Researcher: The target is the MGS-like domain of the carbamoyl phosphate synthase large chain from Saccharolobus solfataricus: NRIPNKNGIALVYGNKNLDYLKDTADNLTRFGLTVYSISELPLQDIETIDKMKAEELVRAKKVEIIVTDGYLKKFDYNIRRTAVDYNIPIILNGRLGYEVSKAFLNYDSLTFFEISEYGGGI

The starting binder is a nanobody, numbered sequentially along its chain: QVQLVESGGGLVQAGGSLRLSCAASGITFSKFNMAWYRQDPGKQRALVARIFHRGYTAYDDSVKGRFTISRDNAKNTVHLQMNSLKPEDTAVYYCNAYNPLDSLDYWGQGTQVTVSS

The two are predicted to dock like this:
Amino acid sequence: NRIPNKNGIALVYGNKNLDYLKDTADNLTRFGLTVYSISELPLQDIETIDKMKAEELVRAKKVEIIVTDGYLKKFDYNIRRTAVDYNIPIILNGRLGYEVSKAFLNYDSLTFFEISEYGGGI
Amino acid sequence: QVQLVESGGGLVQAGGSLRLSCAASGITFSKFNMAWYRQDPGKQRALVARIFHRGYTAYDDSVKGRFTISRDNAKNTVHLQMNSLKPEDTAVYYCNAYNPLDSLDYWGQGTQVTVSS
């Protein structure tokens, strides 16, 4: 239910629906977030960080939103679990992430952000 | 040592233009979001324009359409083109470099912009 800090971080990564993930990253950047992907799952023209650094940033509550796609199983489990534990919004579908990011650009408020929270249940 | 050195400030009549420049050293410039902030006497610094490490830009509403921020990663510089200047644009302008991964800010010493009526 938290409104993202426009100067904060977004994580966007995955192995499915890459065009949607890339467009999501671009929209979140236009919204004001600094977007990173994960080294093993790069997106075109998006800077990567390694998985351990991403987990650290999520645990430190420096990440405002996470958008991912693909069935990544144990690869990103710690990221997803930590996001749920700290109530960091996580979207597990690239198409949904794209639609949410468009809504952010069209509104002054972040109300659509809250409707995209669904926990990182494995 | 990180250094941000601003230049290009000065006195200009309303309706005129100035171009601010900021040269950065001691950082991996392409990884930093760069910004220009302004400070009025007795107030906190306020964001004027930001250019993200990927090149996207954001502007305060009061300067949209008049100011343009740009960066040159080859020369480690960021610029603020200030057109159609108004007396209310008078302030000290600061260059800022921020990398969210490290949570460290770097600031220049500031350059004065004065717009006369």

How does it sit?

Modeller: Its CDR2 lies against the target helix carrying D26, T29 and R30, while CDR3 covers target strand residues I9, T34 and Y36. Binder R50 and H53 hydrogen-bond to target N7 and E47. However plausible, all structures and binding effects here are computed, not measured. Each step is compared with the reference, the best design so far.

Researcher: Take R54H+L101W. Binder R54 forms a salt bridge with target D26, hydrogen-bonds to T29 and the D45 backbone, and rests on I46, near the like-charged K22. Binder L101 lies against target Y36 and I49. Summarise the predicted consequence.

Modeller: Greatly reduced binding, with no reliable pose. Histidine probably lacks arginine's reach and charge, and tryptophan may crowd the leucine site.

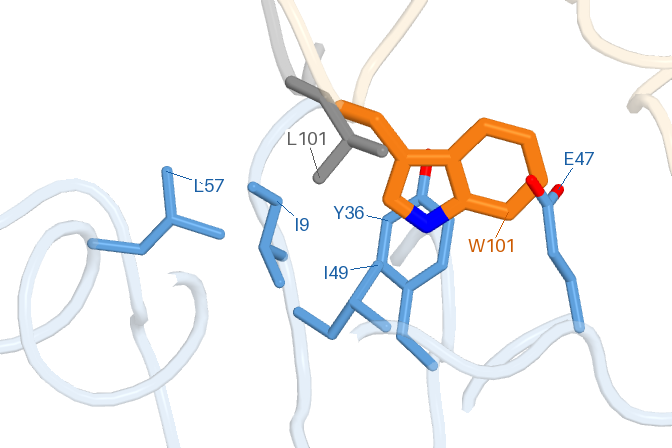
L101W overlaid on the earlier pose near target Y36 and I49, with the old side chain gray, the new orange and target residues blue. Here and below, any dashes link polar atoms that lie close in one sampled model; the text counts only contacts that most of the models share.

Researcher: R54Y+L101R replaces the same two residues. Tighter or looser?

Modeller: Much looser, the prediction says, and the placement is again uncertain. Tyrosine cannot form a salt bridge, and arginine brings charge to a largely hydrophobic patch. Either could be responsible.

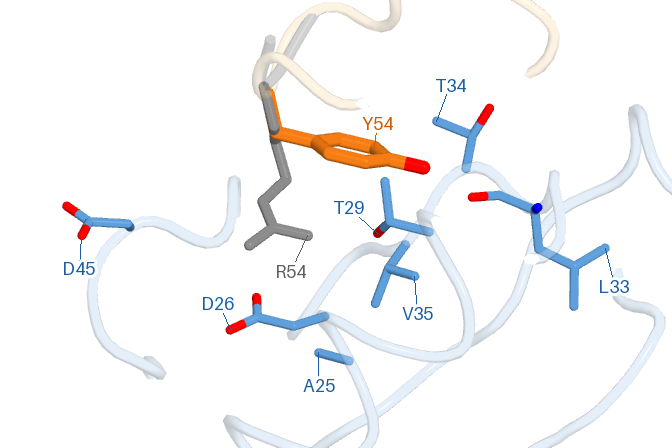
R54Y overlaid on the earlier pose near target D26, T29 and D45.

Researcher: R54Y+Y56N also changes binder Y56, which hydrogen-bonds to target D26 and lies across D26, T29 and R30. Would it bind weaker than the reference, or stronger?

Modeller: Weaker, by prediction. No dependable pose emerges, but losing both arginine's charge and the ring at 56 plausibly loosens the hold on the helix.

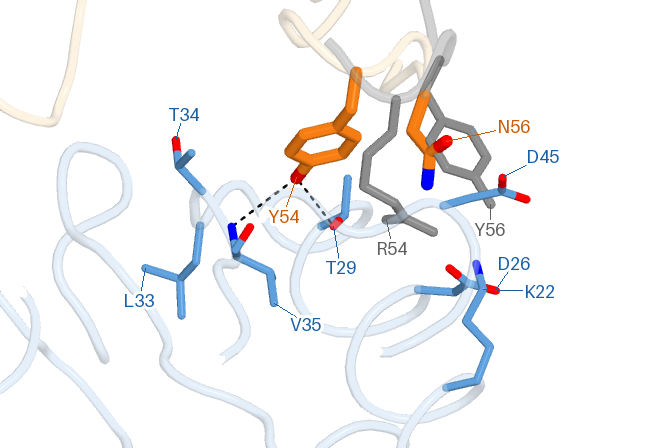
R54Y+Y56N beside target K22, D26 and T29.

Researcher: Is R54H alone, at the residue paired with target D26, expected to increase affinity?

Modeller: No; a decrease is expected, and the pose is uncertain. This isolates position 54, suggesting that a short, mostly neutral ring cannot replace arginine's polar network.

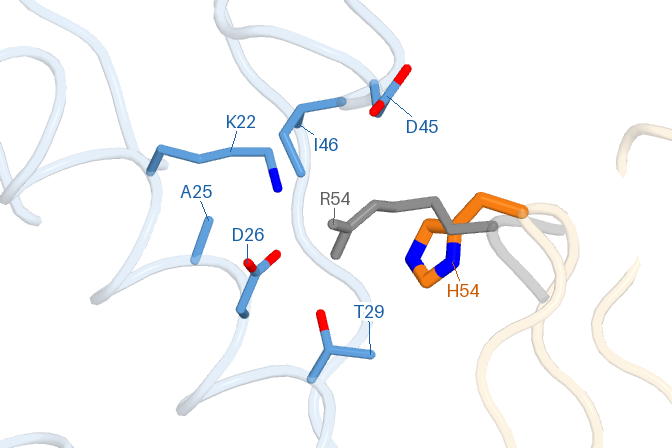
R54H beside target D26, T29, D45 and I46.

Researcher: Binder F52 rests on target T29 and G32, and binder P100 on target I9 and T34. Would F52E+P100E hurt the grip?

Modeller: Yes, it is predicted to weaken binding severely, leaving no trustworthy pose. Burying carboxylates against uncharged surfaces is probably costly, and the loop also loses proline's rigidity.

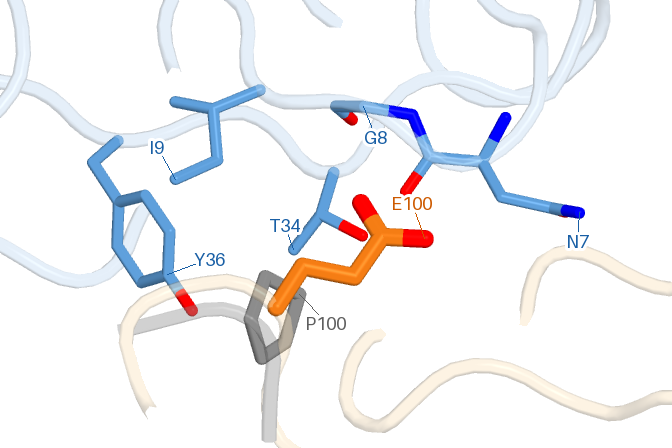
P100E overlaid on the earlier pose near target I9, T34 and Y36.

Researcher: What is the predicted consequence of F52M, replacing just the ring over target T29 and G32?

Modeller: Enhanced binding, so F52M enters the reference. Methionine keeps the T29 contact, and binder R50 gains a hydrogen bond to the backbone of target R30. A flexible hydrophobic chain may let the surrounding residues settle better.

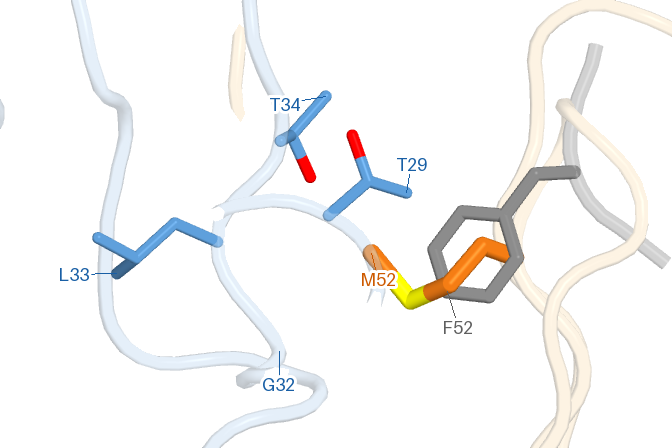
F52M beside target T29 and G32.

Researcher: Binder L101 touches target Y36 and I49, and binder D105 now has a salt bridge with target K6. Tighter or looser after L101V+D105N?

Modeller: Looser, as modelled. Valine reaches Y36 but not I49, and N105 has no lasting contact, although binder H53 now leans on target E47. Shorter reach, lost charge or both could explain it.

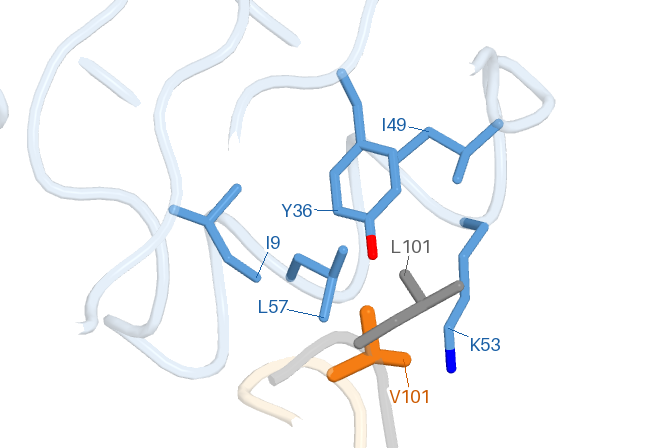
L101V beside target Y36 and I49.

Researcher: N33V+R54S changes binder N33, which hydrogen-bonds to target T34, along with the arginine bridging to target D26. Weaker or stronger?

Modeller: Much weaker, the model suggests. V33 rests on target N7 without a hydrogen bond, and S54 only grazes T29. Binder R50, M52 and Y56 also lose interactions with the helix, so the damage seems to spread.

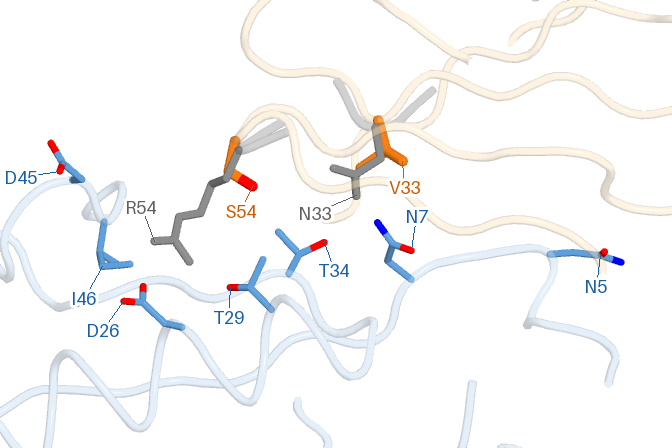
N33V+R54S beside target N7, D26, T29 and T34.

Researcher: Binder Y56 covers the helix and bonds to target D26, while binder N96 just brushes target K6. Is Y56H+N96S expected to increase affinity?

Modeller: No; a decrease is expected. Histidine keeps T29 and R30 but loses D26, and S96 has no steady partner. The shorter ring is a plausible cause, though it is not isolated.

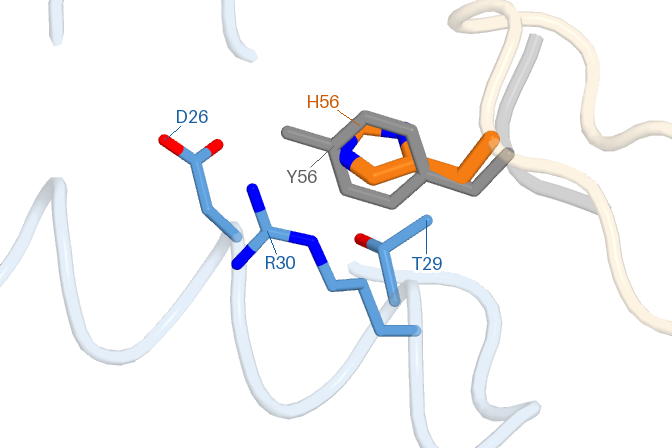
Y56H beside target D26, T29 and R30.

Researcher: Would N33S+Y56K, at the binder residues bonded to target T34 and D26, hurt the grip?

Modeller: Yes, a large loss is predicted, with no reliable placement. Serine may fall short of T34, while lysine offers no flat surface and could repel target R30.

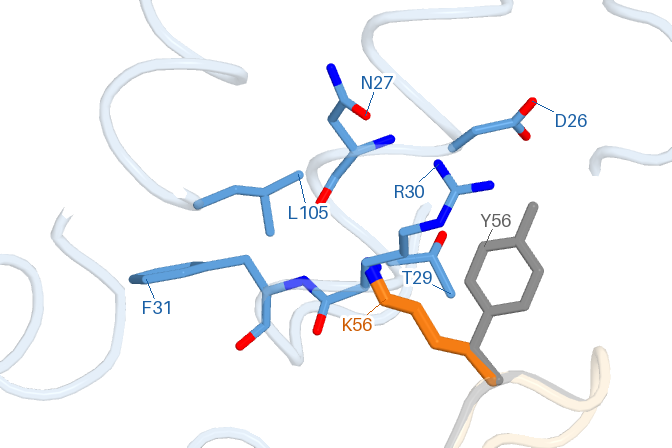
Y56K overlaid on the earlier pose near target D26, T29 and R30.

Researcher: Summarise the prediction for Y56V alone, replacing the ring across target D26, T29 and R30.

Modeller: Reduced binding. Valine touches only T29, and binder R50 loses its bond to the R30 backbone. Hydrophobicity alone seems insufficient without tyrosine's span and hydroxyl.

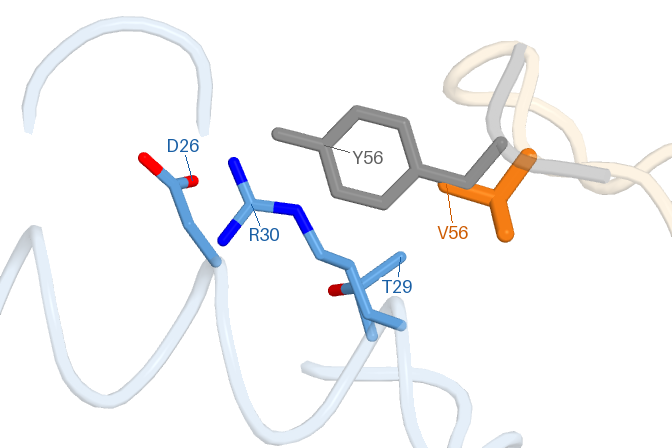
Y56V beside target D26, T29 and R30.

Researcher: Binder N96 hardly meets target K6. Tighter or looser after N96W?

Modeller: Neither, really, in the prediction, so the reference stays. Tryptophan lies against K6, but binder Y56 stops packing against target D26. The changes may cancel, or covering a mobile lysine may be worth little.

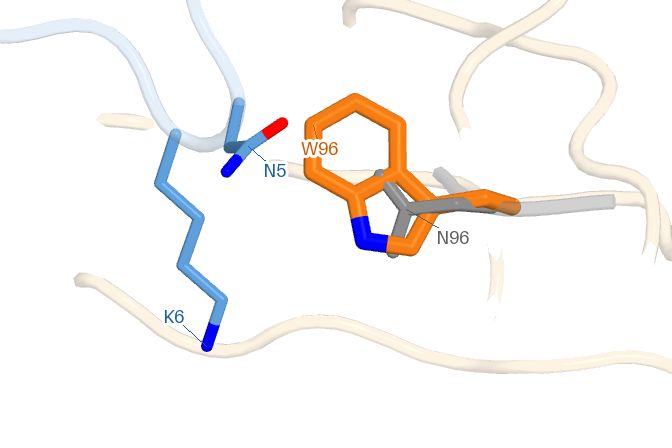
N96W beside target N5 and K6.

Researcher: Would L101I, at the leucine against target Y36 and I49, bind weaker or stronger?

Modeller: Probably neither; the predictions are roughly equal, and leucine stays. Isoleucine keeps Y36 and trades I49 for target K53 and L57. The patch seems to accept either shape at this size.

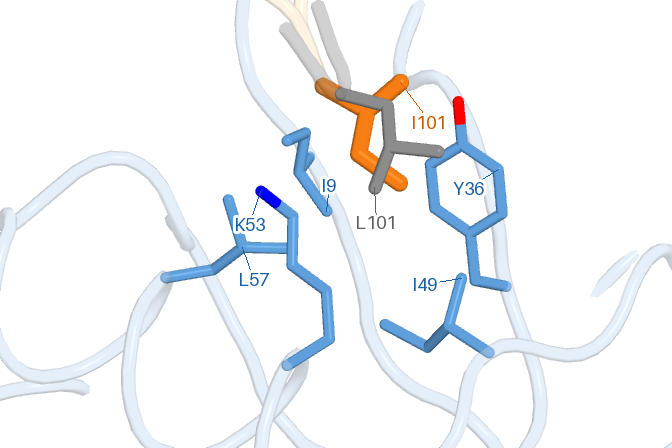
L101I beside target Y36, I49, K53 and L57.

Researcher: Binder D102 forms a salt bridge with target K53, and binder S103 hydrogen-bonds to target K62. Is D102Y+S103D expected to increase affinity?

Modeller: Yes, a large increase is expected, and both join the reference. D103 forms a salt bridge with K62, Y102 only skims K53, and binder L101 gains contact with target L57. Moving the negative charge along the loop may seat CDR3 better, but neither substitution can be credited alone.

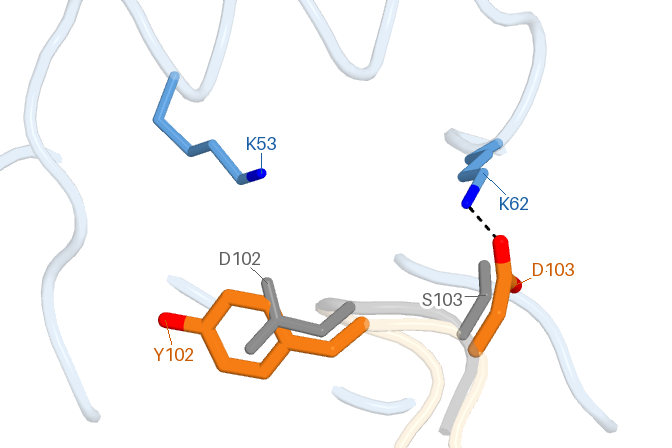
D102Y+S103D beside target K53 and K62.

Researcher: Binder R54 still pairs with target D26, and binder Y56 still covers the helix. Would R54G+Y56V hurt the grip?

Modeller: Yes, badly, according to the model. Glycine makes no stable contact, valine keeps only T29, and the binder shifts. Its M52 trades target G32 for T34, and Y102 settles on target K53 as L101 leaves K53 and L57. The revised CDR3 apparently cannot compensate.

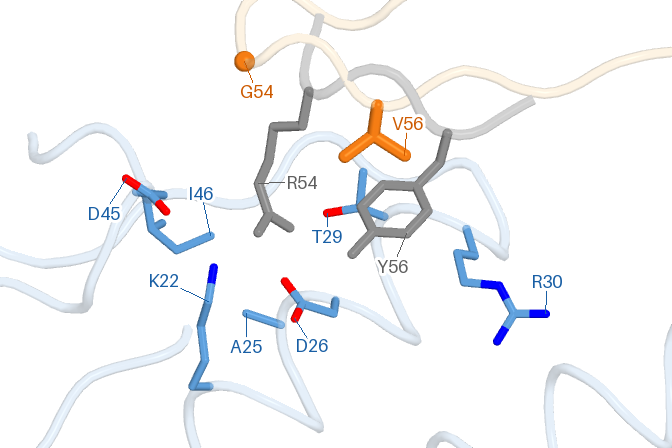
R54G+Y56V beside target D26, T29, R30 and I46.

Researcher: Binder H53 now only grazes target T34, and binder A58 has no steady contact. What is the predicted consequence of H53Q+A58L?

Modeller: Enhanced binding, and both are carried forward. Q53 lightly brushes T34 and V35, while L58 reaches target G32. Leucine plausibly covers the surface that glycine leaves open, though glutamine may also contribute.

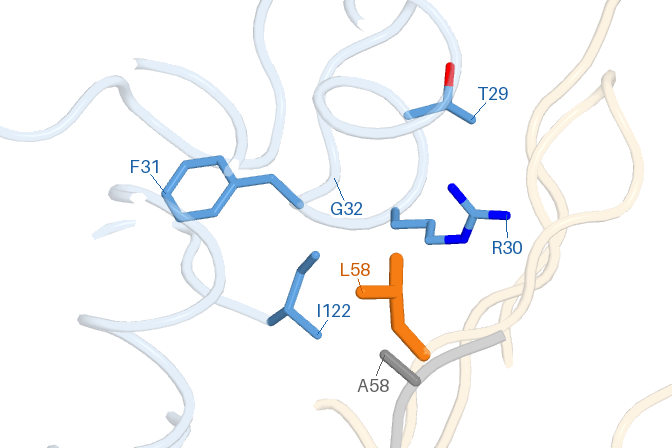
A58L beside target R30, F31 and G32.

Researcher: Binder R50 now sits lightly against target K6 and N7, and binder L58 rests on target G32. Tighter or looser after R50P+L58I?

Modeller: Far looser, as computed. The pose moves, putting I58 on target D26, T29 and R30, with P50 just reaching T29. Binder M52 loses G32, and R54 loses its T29 packing and a bond to the target A25 backbone. A salt bridge gained between binder D105 and target K6 does not make up for it. Proline may distort the strand leading into CDR2, but isoleucine's share is unknown.

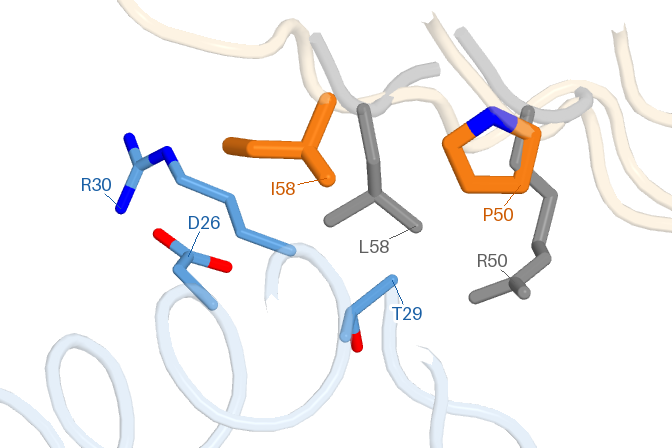
R50P+L58I near target D26, T29 and R30, with the old binder overlaid on the new pose.

Researcher: N33S+D103F changes the binder's hydrogen-bond partner for target T34 and its salt-bridge partner for target K62. Weaker or stronger?

Modeller: The prediction is much weaker. S33 has no steady contact, and F103 lies against K62 without pairing its charge. Binder Y56 also loses target D26, and R54 its A25 bond. Removing polar links at separate sites probably unsettles the whole interface.

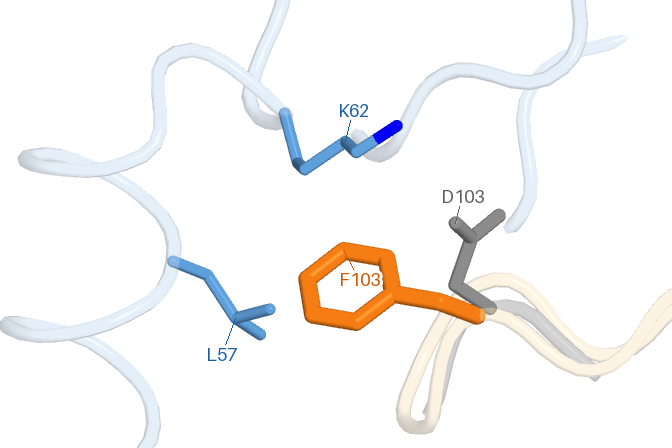
D103F beside target L57 and K62.

Researcher: Is L58N, replacing the leucine on target G32, expected to increase affinity?

Modeller: No; a decrease is expected. Asparagine hydrogen-bonds to the backbone of target R30 but gives up the G32 packing. Hydrophobic cover seems worth more here than a bond that competes with water.

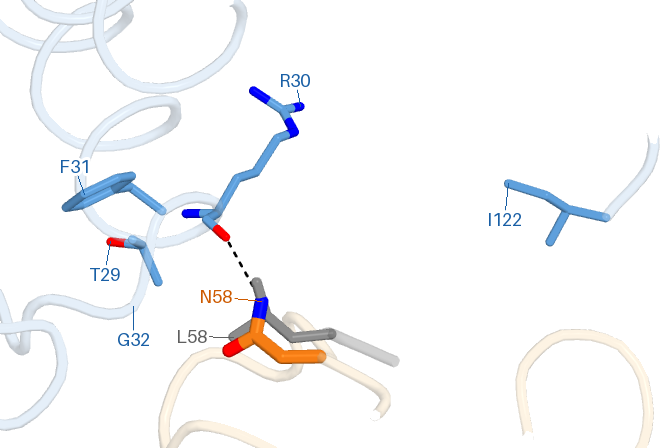
L58N beside target R30 and G32.

Researcher: Which design comes out best overall?

Modeller: The one carrying F52M+H53Q+A58L+D102Y+S103D, predicted to bind far better than the start, with a confidently modelled interface: QVQLVESGGGLVQAGGSLRLSCAASGITFSKFNMAWYRQDPGKQRALVARIMQRGYTLYDDSVKGRFTISRDNAKNTVHLQMNSLKPEDTAVYYCNAYNPLYDLDYWGQGTQVTVSS

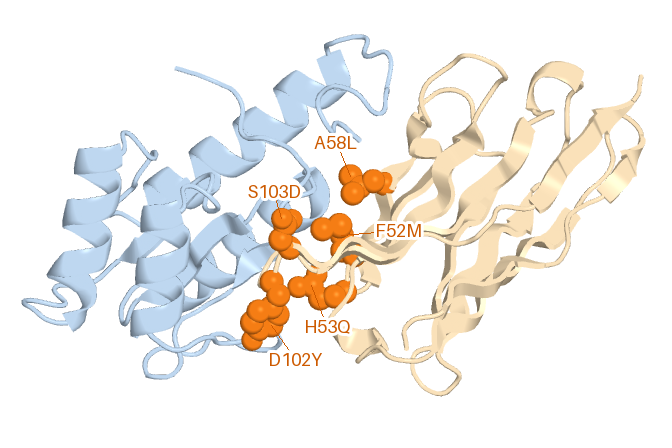
The final complex, with the target pale blue, the binder pale orange and side chains that differ from the start as orange spheres.

Researcher: So what does this target want from a binder?

Modeller: Along the target's D26 to G32 stretch, the predictions favor arginine at binder position 54 for reach and charge, tyrosine at 56 for span and hydrogen bonding, and flexible hydrophobic cover from M52 and L58. Over the target strands, they favor keeping binder N33 and P100 against T34, with leucine or isoleucine at 101 against Y36. They also favor Y102 with D103, facing target K53 and K62, although that evidence comes from the pair together.

They disfavor replacing R54, shrinking Y56 or putting asparagine at 58. Combined substitutions also warn against charges at 52, 100 or 101, proline at 50, and losing the polar partners at 33 and 103. Extra bulk at 96 brings no predicted gain.